Mutating an antibody Fv against a tRNA-binding domain

The starting design is an antibody Fv that sits on its target mainly through CDR-H3, CDR-L1 and CDR-L2. The target is the tRNA-binding domain of the phenylalanine--tRNA ligase beta subunit from Nitratidesulfovibrio vulgaris.

Target sequence: FDAIEPIVVGHVVSRERHPEADKLSVCKVDVGQGEPLDIVCGAPNVAAGQRVPVALVGTTMPGGMVIKKAKLRGQPSHGMICSERELGLGEDHDGIMVLPESFRIGARLV

Starting design: VH: QVQLVQSGAEVKKPGASVKVSCKASGYNFIGDEINWMRQAPGQGLEWMGWIKVKSRETTYADKFQGRVTFTLDTSISTAYMELSRLRSDDTAVYYCARLQYFRSKIYLFVIWGQGTLVTVSS VL: DVVMTQSPLSLPVTLGQPASISCRSSQSLDKDDFFIQLHWYLQKPGQSPQLLIYEVSNRFSGVPDRFSGSGSGTDFTLKISRVEAEDVGVYYCMQALSDSFTFGQGTKLEIK

Structure prediction before any mutation:
Amino acid sequence: FDAIEPIVVGHVVSRERHPEADKLSVCKVDVGQGEPLDIVCGAPNVAAGQRVPVALVGTTMPGGMVIKKAKLRGQPSHGMICSERELGLGEDHDGIMVLPESFRIGARLV
Amino acid sequence: QVQLVQSGAEVKKPGASVKVSCKASGYNFIGDEINWMRQAPGQGLEWMGWIKVKSRETTYADKFQGRVTFTLDTSISTAYMELSRLRSDDTAVYYCARLQYFRSKIYLFVIWGQGTLVTVSS
Amino acid sequence: DVVMTQSPLSLPVTLGQPASISCRSSQSLDKDDFFIQLHWYLQKPGQSPQLLIYEVSNRFSGVPDRFSGSGSGTDFTLKISRVEAEDVGVYYCMQALSDSFTFGQGTKLEIK
């Protein structure tokens, strides 16, 4: 039930400006598990309609961070939308990694 | 696993230089940023600066500007900190730490080297 | 150029009792459009610092829920609801507002 979850394919359902921080986004992200997750993201390129890699609560990232529920500038975040750098797949950390639309929501990336 | 392993303790005389190494393993060093801190006996942590591995860009804290140099040997995934014209008040434990990004824009030091004691005595 | 000031600098606590550590910054850390980059580290005796709380109030992996953080602007607080023997060490707040990083002076927590 609370086992460590993998990185999964998410679909960004909505993206709103964070009410307290203009360069942050409050996203609703469908990961195929019922209600979309609330996720706060600092990447400039996140947008509704994207397929994105999502680290679920319980996931251990490269570098040792375990993803937990968080409150970021007062907004809940129940997962993480990942960049290439955060996944250990490349050096890019300026934005999140955008996946092809052919990737199925909820599918395991790793 | 992700590790930073530093060179061993050093004893130096005033006026000399010291070069501390910090070897990274278990992750992609090229895209990284290594920060250096020190801690004098009985005192707190003091940030010295950083070096970005890919660009070789450096920033030094004002206190150390002109005396500290950060370099790299990417072939062995190693960062170096050299501090010159040593004084007795440079006696400290020197740490390297990896700057890690989290949620795209949060900056953390999760992985630290074990520390290197540098003693400066006449 | 941001100065971080902690109080108290020495904090003797009876086992099982609460503890509170204050951290003040010389300028606001919740500026503009960014995360509040105020983090807490614990350095246990003979060890390297370890991350305890990030972005004001979020516990790092493995950190017990007796630790909590709060604050905004220039005033931040770390609380331990019931101090245990393993909590001994020096606590640092750290800011990352710019491309430089500043630690508070440290608060040494001891069991009395």
């Amino acid at each position: 039930f609370d086992a460590i979850e993998p990185i999964v394919v998410g679909h960004v359902v909505s993206r709103e400006r964070h009410p307290e921080a203009d360069k942050l986004s409050v996203c609703k992200v469908d990961v195929g598990q019922g209600e979309p997750l609330d996720i706060v993201c600092g990447a400039p390129n996140v947008a509704a309609g994207q397929r994105v890699p999502v680290a679920l609560v319980g996931t251990t990232m490269p570098g040792g961070m375990v993803i937990k529920k968080a409150k970021l500038r007062g907004q809940p975040s129940h997962g993480m939308i990942c960049s290439e750098r955060e996944l250990g797949l490349g050096e890019d950390h300026d934005g999140i990694m955008v996946l092809p639309e052919s990737f199925r929501i909820g599918a395991r990336l790793v | 696993q992700v590790q930073l392993v530093q060179s061993g303790a050093e004893v130096k005389k005033p006026g000399a230089s010291v070069k501390v190494s910090c070897k990274a393993s278990g992750y992609n060093f090229i895209g990284d940023e290594i920060n250096w801190m020190r801690q004098a006996p009985g005192q707190g942590l003091e940030w010295m600066g950083w070096i970005k591995v890919k660009s070789r860009e450096t920033t030094y804290a004002d206190k150390f500007q002109g005396r500290v140099t950060f370099t790299l040997d990417t072939s062995i995934s190693t960062a170096y900190m050299e501090l010159s014209r040593l004084r007795s008040d440079d006696t400290a434990v020197y740490y390297c730490a990896r700057l890690q990004y989290f949620r795209s824009k949060i900056y953390l030091f999760v992985i630290w080297g074990q520390g290197t004691l540098v003693t400066v005595s006449s | 150029d941001v100065v971080m000031t902690q109080s108290p600098l020495s904090l003797p606590v009876t086992l099982g009792q609460p503890a509170s550590i204050s951290c003040r910054s010389s300028q606001s850390l919740d500026k503009d459009d960014f995360f509040i980059q105020l983090h807490w580290y614990l350095q246990k005796p003979g060890q390297s610092p370890q991350l305890l709380i990030y972005e004001v109030s979020n516990r790092f992996s493995g950190v017990p829920d007796r630790f909590s953080g709060s604050g905004s602007g220039t005033d931040f607080t770390l609380k331990i609801s019931r101090v245990e023997a393993e909590d001994v060490g020096v606590y640092y707040c750290m800011q990352a507002l710019s491309d430089s990083f500043t630690f508070g002076q440290g608060t040494k927590l001891e069991i009395k």

Numbering is sequential along each chain. In CDR-H3, heavy-chain F102 and R103 lie against a hydrophobic patch formed by target M65, I67, L72 and M80, while the loop's backbone hydrogen-bonds to target E86. Heavy-chain D32 and K54 form salt bridges with target R85 and E91, respectively, and light-chain F35 rests on target L24, G42 and L72. All structures and binding changes here come from a computational model, not from measurement.

1. Problem: What does heavy-chain F102Y+S104D with light-chain D30L do? Solution: The variant ranks far lower than the start and has no reliable predicted pose. Heavy-chain F102 originally touches target M65, I67 and M80, and heavy-chain S104 fits against target G42 and A43. A hydroxyl and a charge may be unwelcome in those spots, though their effects cannot be separated from that of the light-chain mutation.

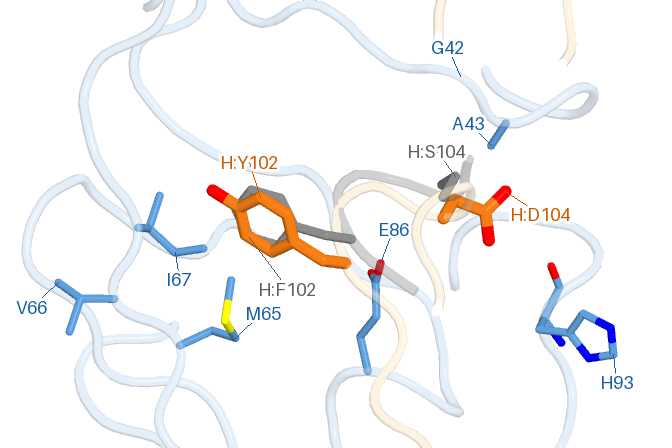
Heavy-chain F102Y+S104D near target G42, A43, M65 and I67, with old side chains gray, new ones orange and target residues blue. Throughout, dashed lines are the polar contacts of just the one model drawn; the text follows the consensus of the predictions, so the two can differ.

2. Problem: How does heavy-chain R98E with light-chain D33K+Y54T fare? Solution: It is predicted to weaken binding greatly. On paper, the charge reversals relieve repulsion from target R85 and D22, while the threonine removes a ring that lies on target M65. The model cannot place this variant with confidence, so the cause stays open.

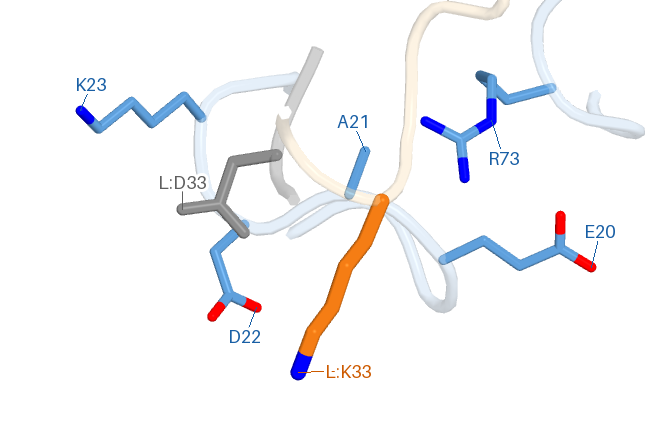
Light-chain D33K, overlaid on the earlier pose, near target A21, D22 and K23.

3. Problem: What about light-chain N58W alone? Solution: Expected affinity falls sharply. The asparagine, in CDR-L2, touches target A70 and hydrogen-bonds to the backbone of target K71. Tryptophan may be too bulky here, but there is no dependable structure to confirm it.

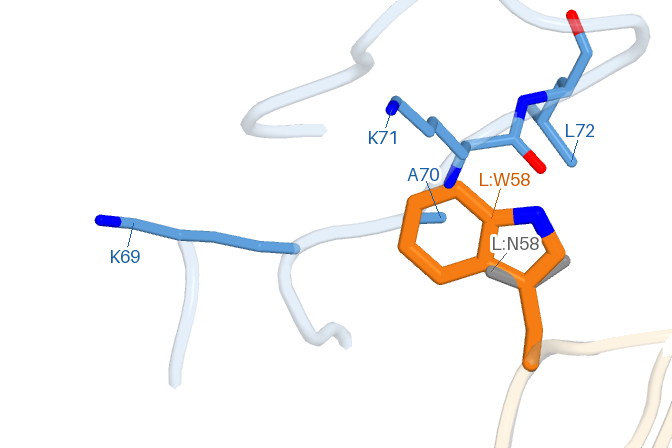
Light-chain N58W, overlaid on the earlier pose, beside target A70 and K71.

4. Problem: Where does heavy-chain Y101W with light-chain F35L+E55I rank? Solution: Far below the start, with its placement uncertain. The original tyrosine lies on target R85 and H93, and both light-chain residues touch target L72. Reshaping them together plausibly spoils the fit, but no single mutation can be blamed.

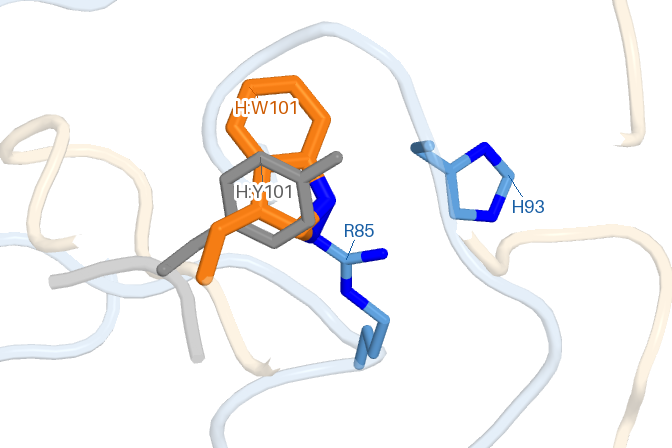
Heavy-chain Y101W beside target R85 and H93.

5. Problem: What follows from heavy-chain K54N? Solution: Binding is predicted to weaken greatly, and no trustworthy pose emerges. The CDR-H2 lysine forms a salt bridge with target E91, which a shorter, neutral asparagine cannot make. Because this mutation comes alone, it suggests that the charge pair matters.

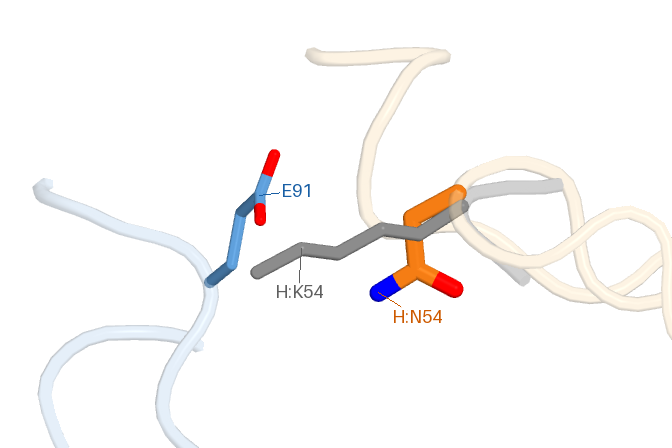
Heavy-chain K54N, overlaid on the earlier pose, with target E91.

6. Problem: How does heavy-chain S104T compare? Solution: It ranks about the same, so the start remains the best design so far. The backbone hydrogen bond to target E86 persists, while packing shifts from target G42 and A43 to S83 and G95. New hydrogen bonds elsewhere in CDR-H3 bring no net gain.

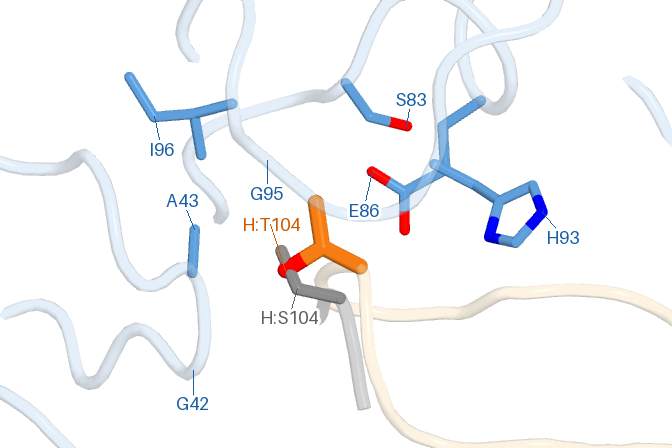
Heavy-chain S104T among target G42, A43, S83, E86 and G95.

7. Problem: What happens with heavy-chain G31Y+K105Q and light-chain F60A? Solution: The variant ranks far lower, and its pose is unresolved. In the start, the backbone of heavy-chain G31 bonds to target R85, heavy-chain K105 grazes target G42 and P44, and light-chain F60 leans on target M65. Crowding at the glycine or loss of the ring could each contribute.

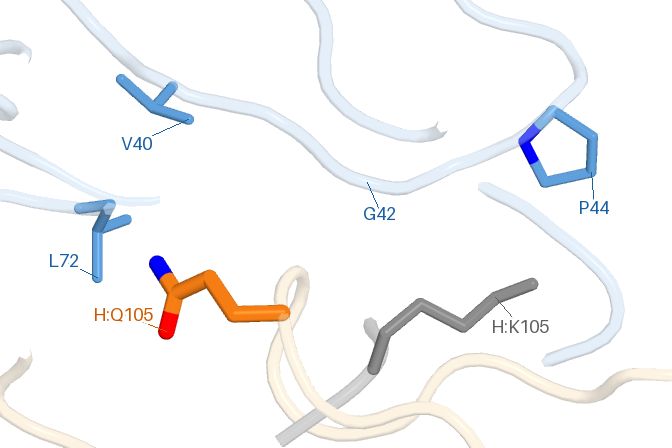
Heavy-chain K105Q near target G42 and P44.

8. Problem: And heavy-chain F102L+R103F with light-chain F34S? Solution: This is predicted to strengthen binding greatly, and it becomes the best design so far, with all three mutations carried forward. Heavy-chain F103 gives up arginine's hydrogen bonds to the backbone of target K68 and G79, but nestles against target L72, S77 and M80 and gains a backbone-to-backbone bond with target G42. Heavy-chain L102 keeps target M65 and M80 while releasing I67. Light-chain S34 loses packing against target K23 but retains its backbone bond to target R73. Nearby, heavy-chain Y101 gains a hydrogen bond to target H93. A ring probably suits the hydrophobic patch better than a charged arginine, although this variant does not isolate that change.

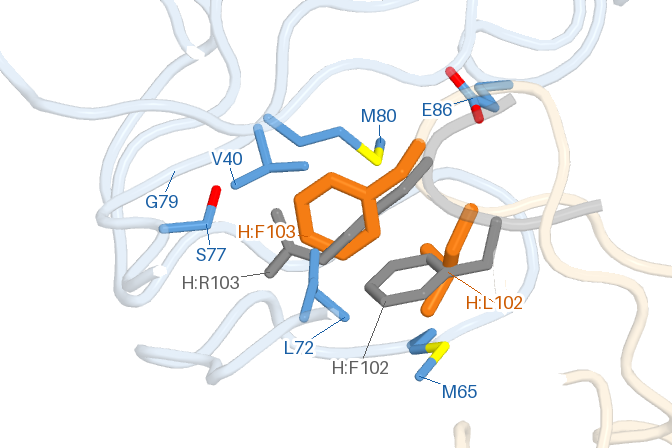
Heavy-chain F102L+R103F with target M65, L72, S77 and M80.

9. Problem: What does heavy-chain E33D+F103Y+K105N do? Solution: Predicted affinity is essentially unchanged, and the mutations are not kept. Heavy-chain Y103 holds most of phenylalanine's contacts. Heavy-chain D33 gains a salt bridge with target R85, while heavy-chain N105 trades the bridge that lysine now makes with target D94 for a hydrogen bond to the backbone of target G42. These changes may cancel.

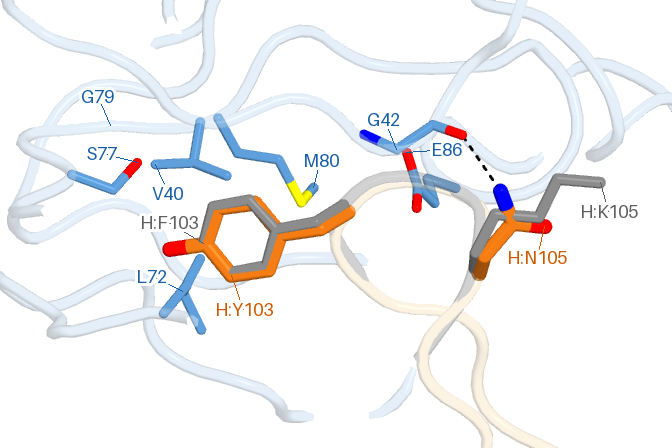
Heavy-chain F103Y+K105N near target G42, L72 and M80.

10. Problem: Where does light-chain F35W rank? Solution: Lower than the best design so far. Either ring touches target L24, V40, G42 and L72, but with tryptophan, other binder residues lose their packing against target G42, M65 and L72. The larger ring may shift the interface, at a cost that a new salt bridge between light-chain D30 and target R73 does not repay.

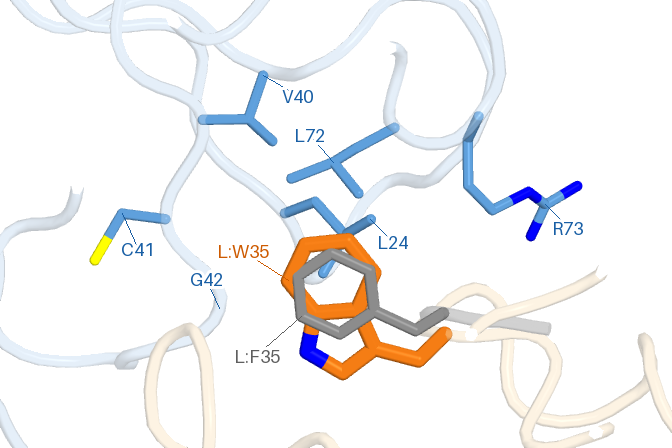
Light-chain F35W among target L24, V40, G42 and L72.

11. Problem: How does light-chain E55D fare? Solution: It ranks about level and is set aside. The shorter acid still reaches target L72. Heavy-chain F103 picks up target A70 as heavy-chain L108 leaves target M65, apparently an even exchange.

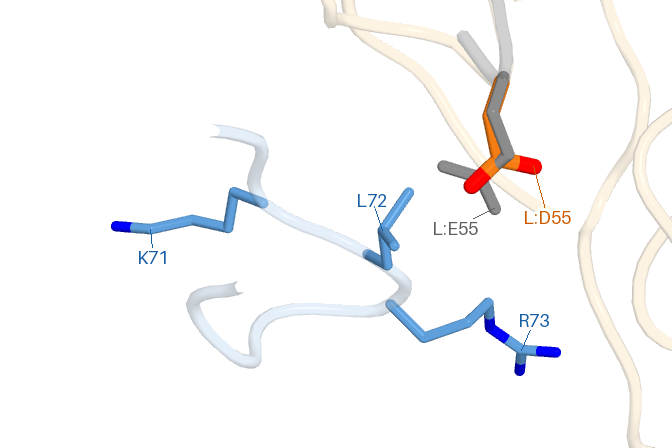
Light-chain E55D beside target K71, L72 and R73.

12. Problem: What about heavy-chain Y101L+L102Y with light-chain N58Y? Solution: The combination is expected to reduce affinity. Heavy-chain L101 loses tyrosine's packing and hydrogen bond with target H93, and heavy-chain Y102 leaves target M80 for M61 and P62. The salt bridge from heavy-chain D32 to target R85 also disappears. Light-chain Y58 preserves the bond to the backbone of target K71, so the heavy-chain losses seem the likelier cause.

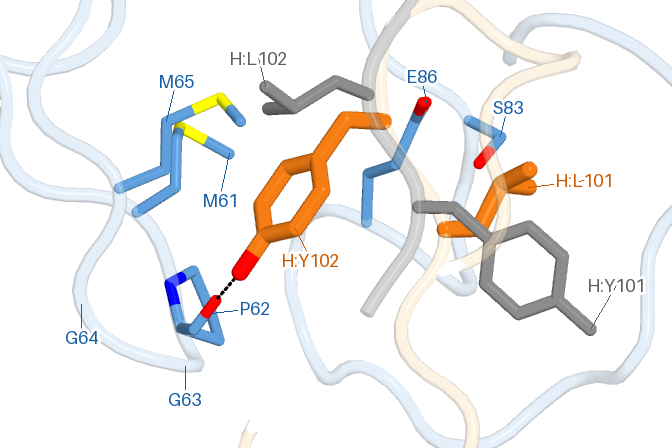
Heavy-chain Y101L+L102Y near target M61, P62, M65 and E86.

13. Problem: What follows from heavy-chain L108M? Solution: The ranking hardly moves, and leucine stays. Methionine only brushes target M65, where leucine packs against it, which suggests that this particular contact contributes little.

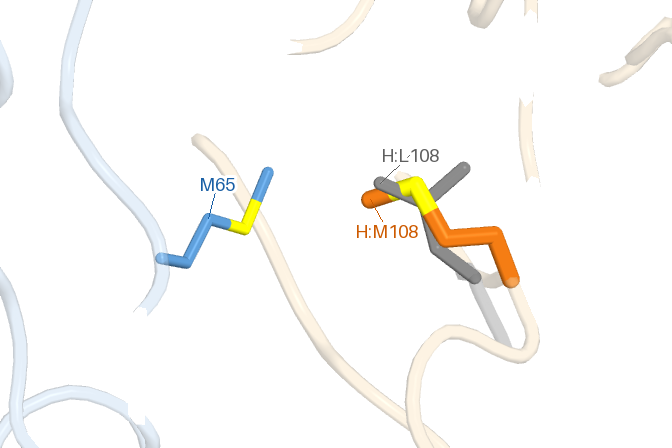
Heavy-chain L108M beside target M65.

14. Problem: How does heavy-chain F103L with light-chain R59G+S61R compare? Solution: It ranks far lower. Heavy-chain L103 still touches target L72 and M80, but loses target S77 and the backbone bond with target G42. Light-chain G59 gains a backbone bond to target K68, and light-chain R61 stays on target V66. Losing the ring is a plausible explanation, though the light-chain mutations may share the blame.

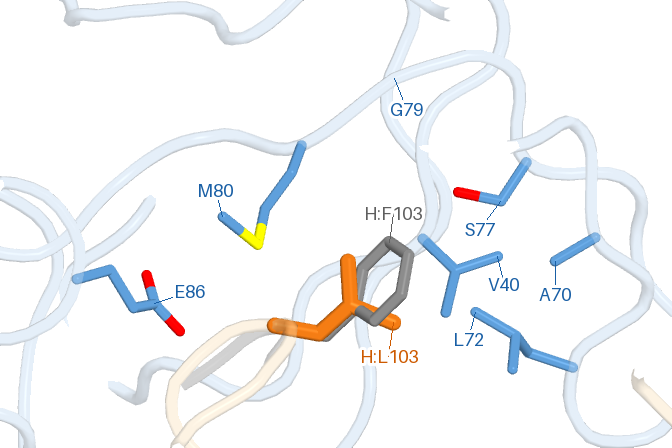
Heavy-chain F103L with target L72, S77 and M80.

15. Problem: What does heavy-chain S104V do? Solution: It is predicted to strengthen binding and is kept. Valine retains the contact with target A43 and the backbone bond to target E86, and adds packing against target G95. Similarly shaped threonine also reaches that glycine in the starting design, without benefit, so the site may prefer a fully nonpolar side chain.

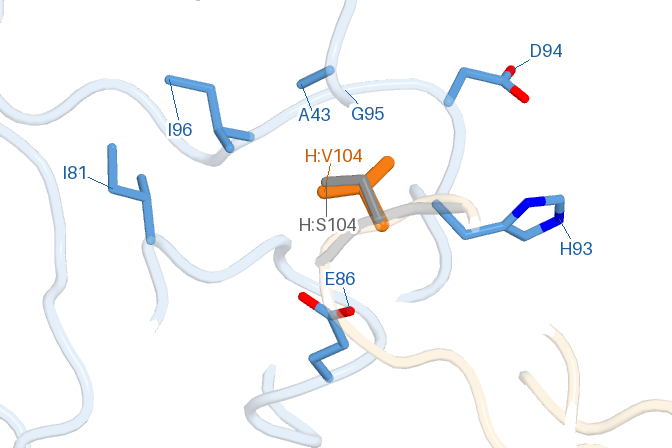
Heavy-chain S104V among target A43, E86 and G95.

The best design overall carries heavy-chain F102L+R103F+S104V and light-chain F34S. It ranks far higher than the start, and its interface is predicted with confidence.

Final design: VH: QVQLVQSGAEVKKPGASVKVSCKASGYNFIGDEINWMRQAPGQGLEWMGWIKVKSRETTYADKFQGRVTFTLDTSISTAYMELSRLRSDDTAVYYCARLQYLFVKIYLFVIWGQGTLVTVSS VL: DVVMTQSPLSLPVTLGQPASISCRSSQSLDKDDSFIQLHWYLQKPGQSPQLLIYEVSNRFSGVPDRFSGSGSGTDFTLKISRVEAEDVGVYYCMQALSDSFTFGQGTKLEIK

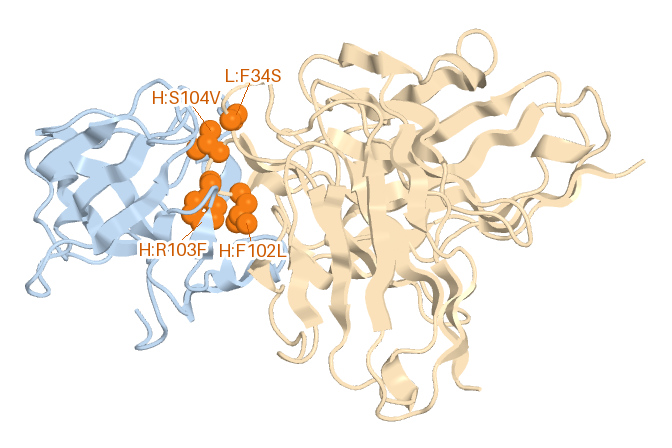
The final complex, with the target pale blue, the binder pale orange and side chains that differ from the start as orange spheres.

What, then, does this target want? The predictions favor a hydrophobic CDR-H3 tip whose backbone bonds to target E86 and G42. That means leucine at heavy-chain 102 against target M65 and M80, an aromatic ring at heavy-chain 103 against target L72 and M80, and a small nonpolar valine at heavy-chain 104. Of these, only the valine's benefit is shown in isolation.

Around that core, the predictions favor keeping heavy-chain K54 paired with target E91, light-chain F35 on the patch around target L24, and light-chain N58 beside the backbone of target K71. Less directly, they support heavy-chain Y101 and D32 at target H93 and R85. They are largely indifferent to conservative swaps at light-chain 55 and heavy-chain 108. They disfavor tryptophan at light-chain 35 or 58 and, judging only from combined mutations, tyrosine at heavy-chain 102, leucine at heavy-chain 103 and an acid at heavy-chain 104.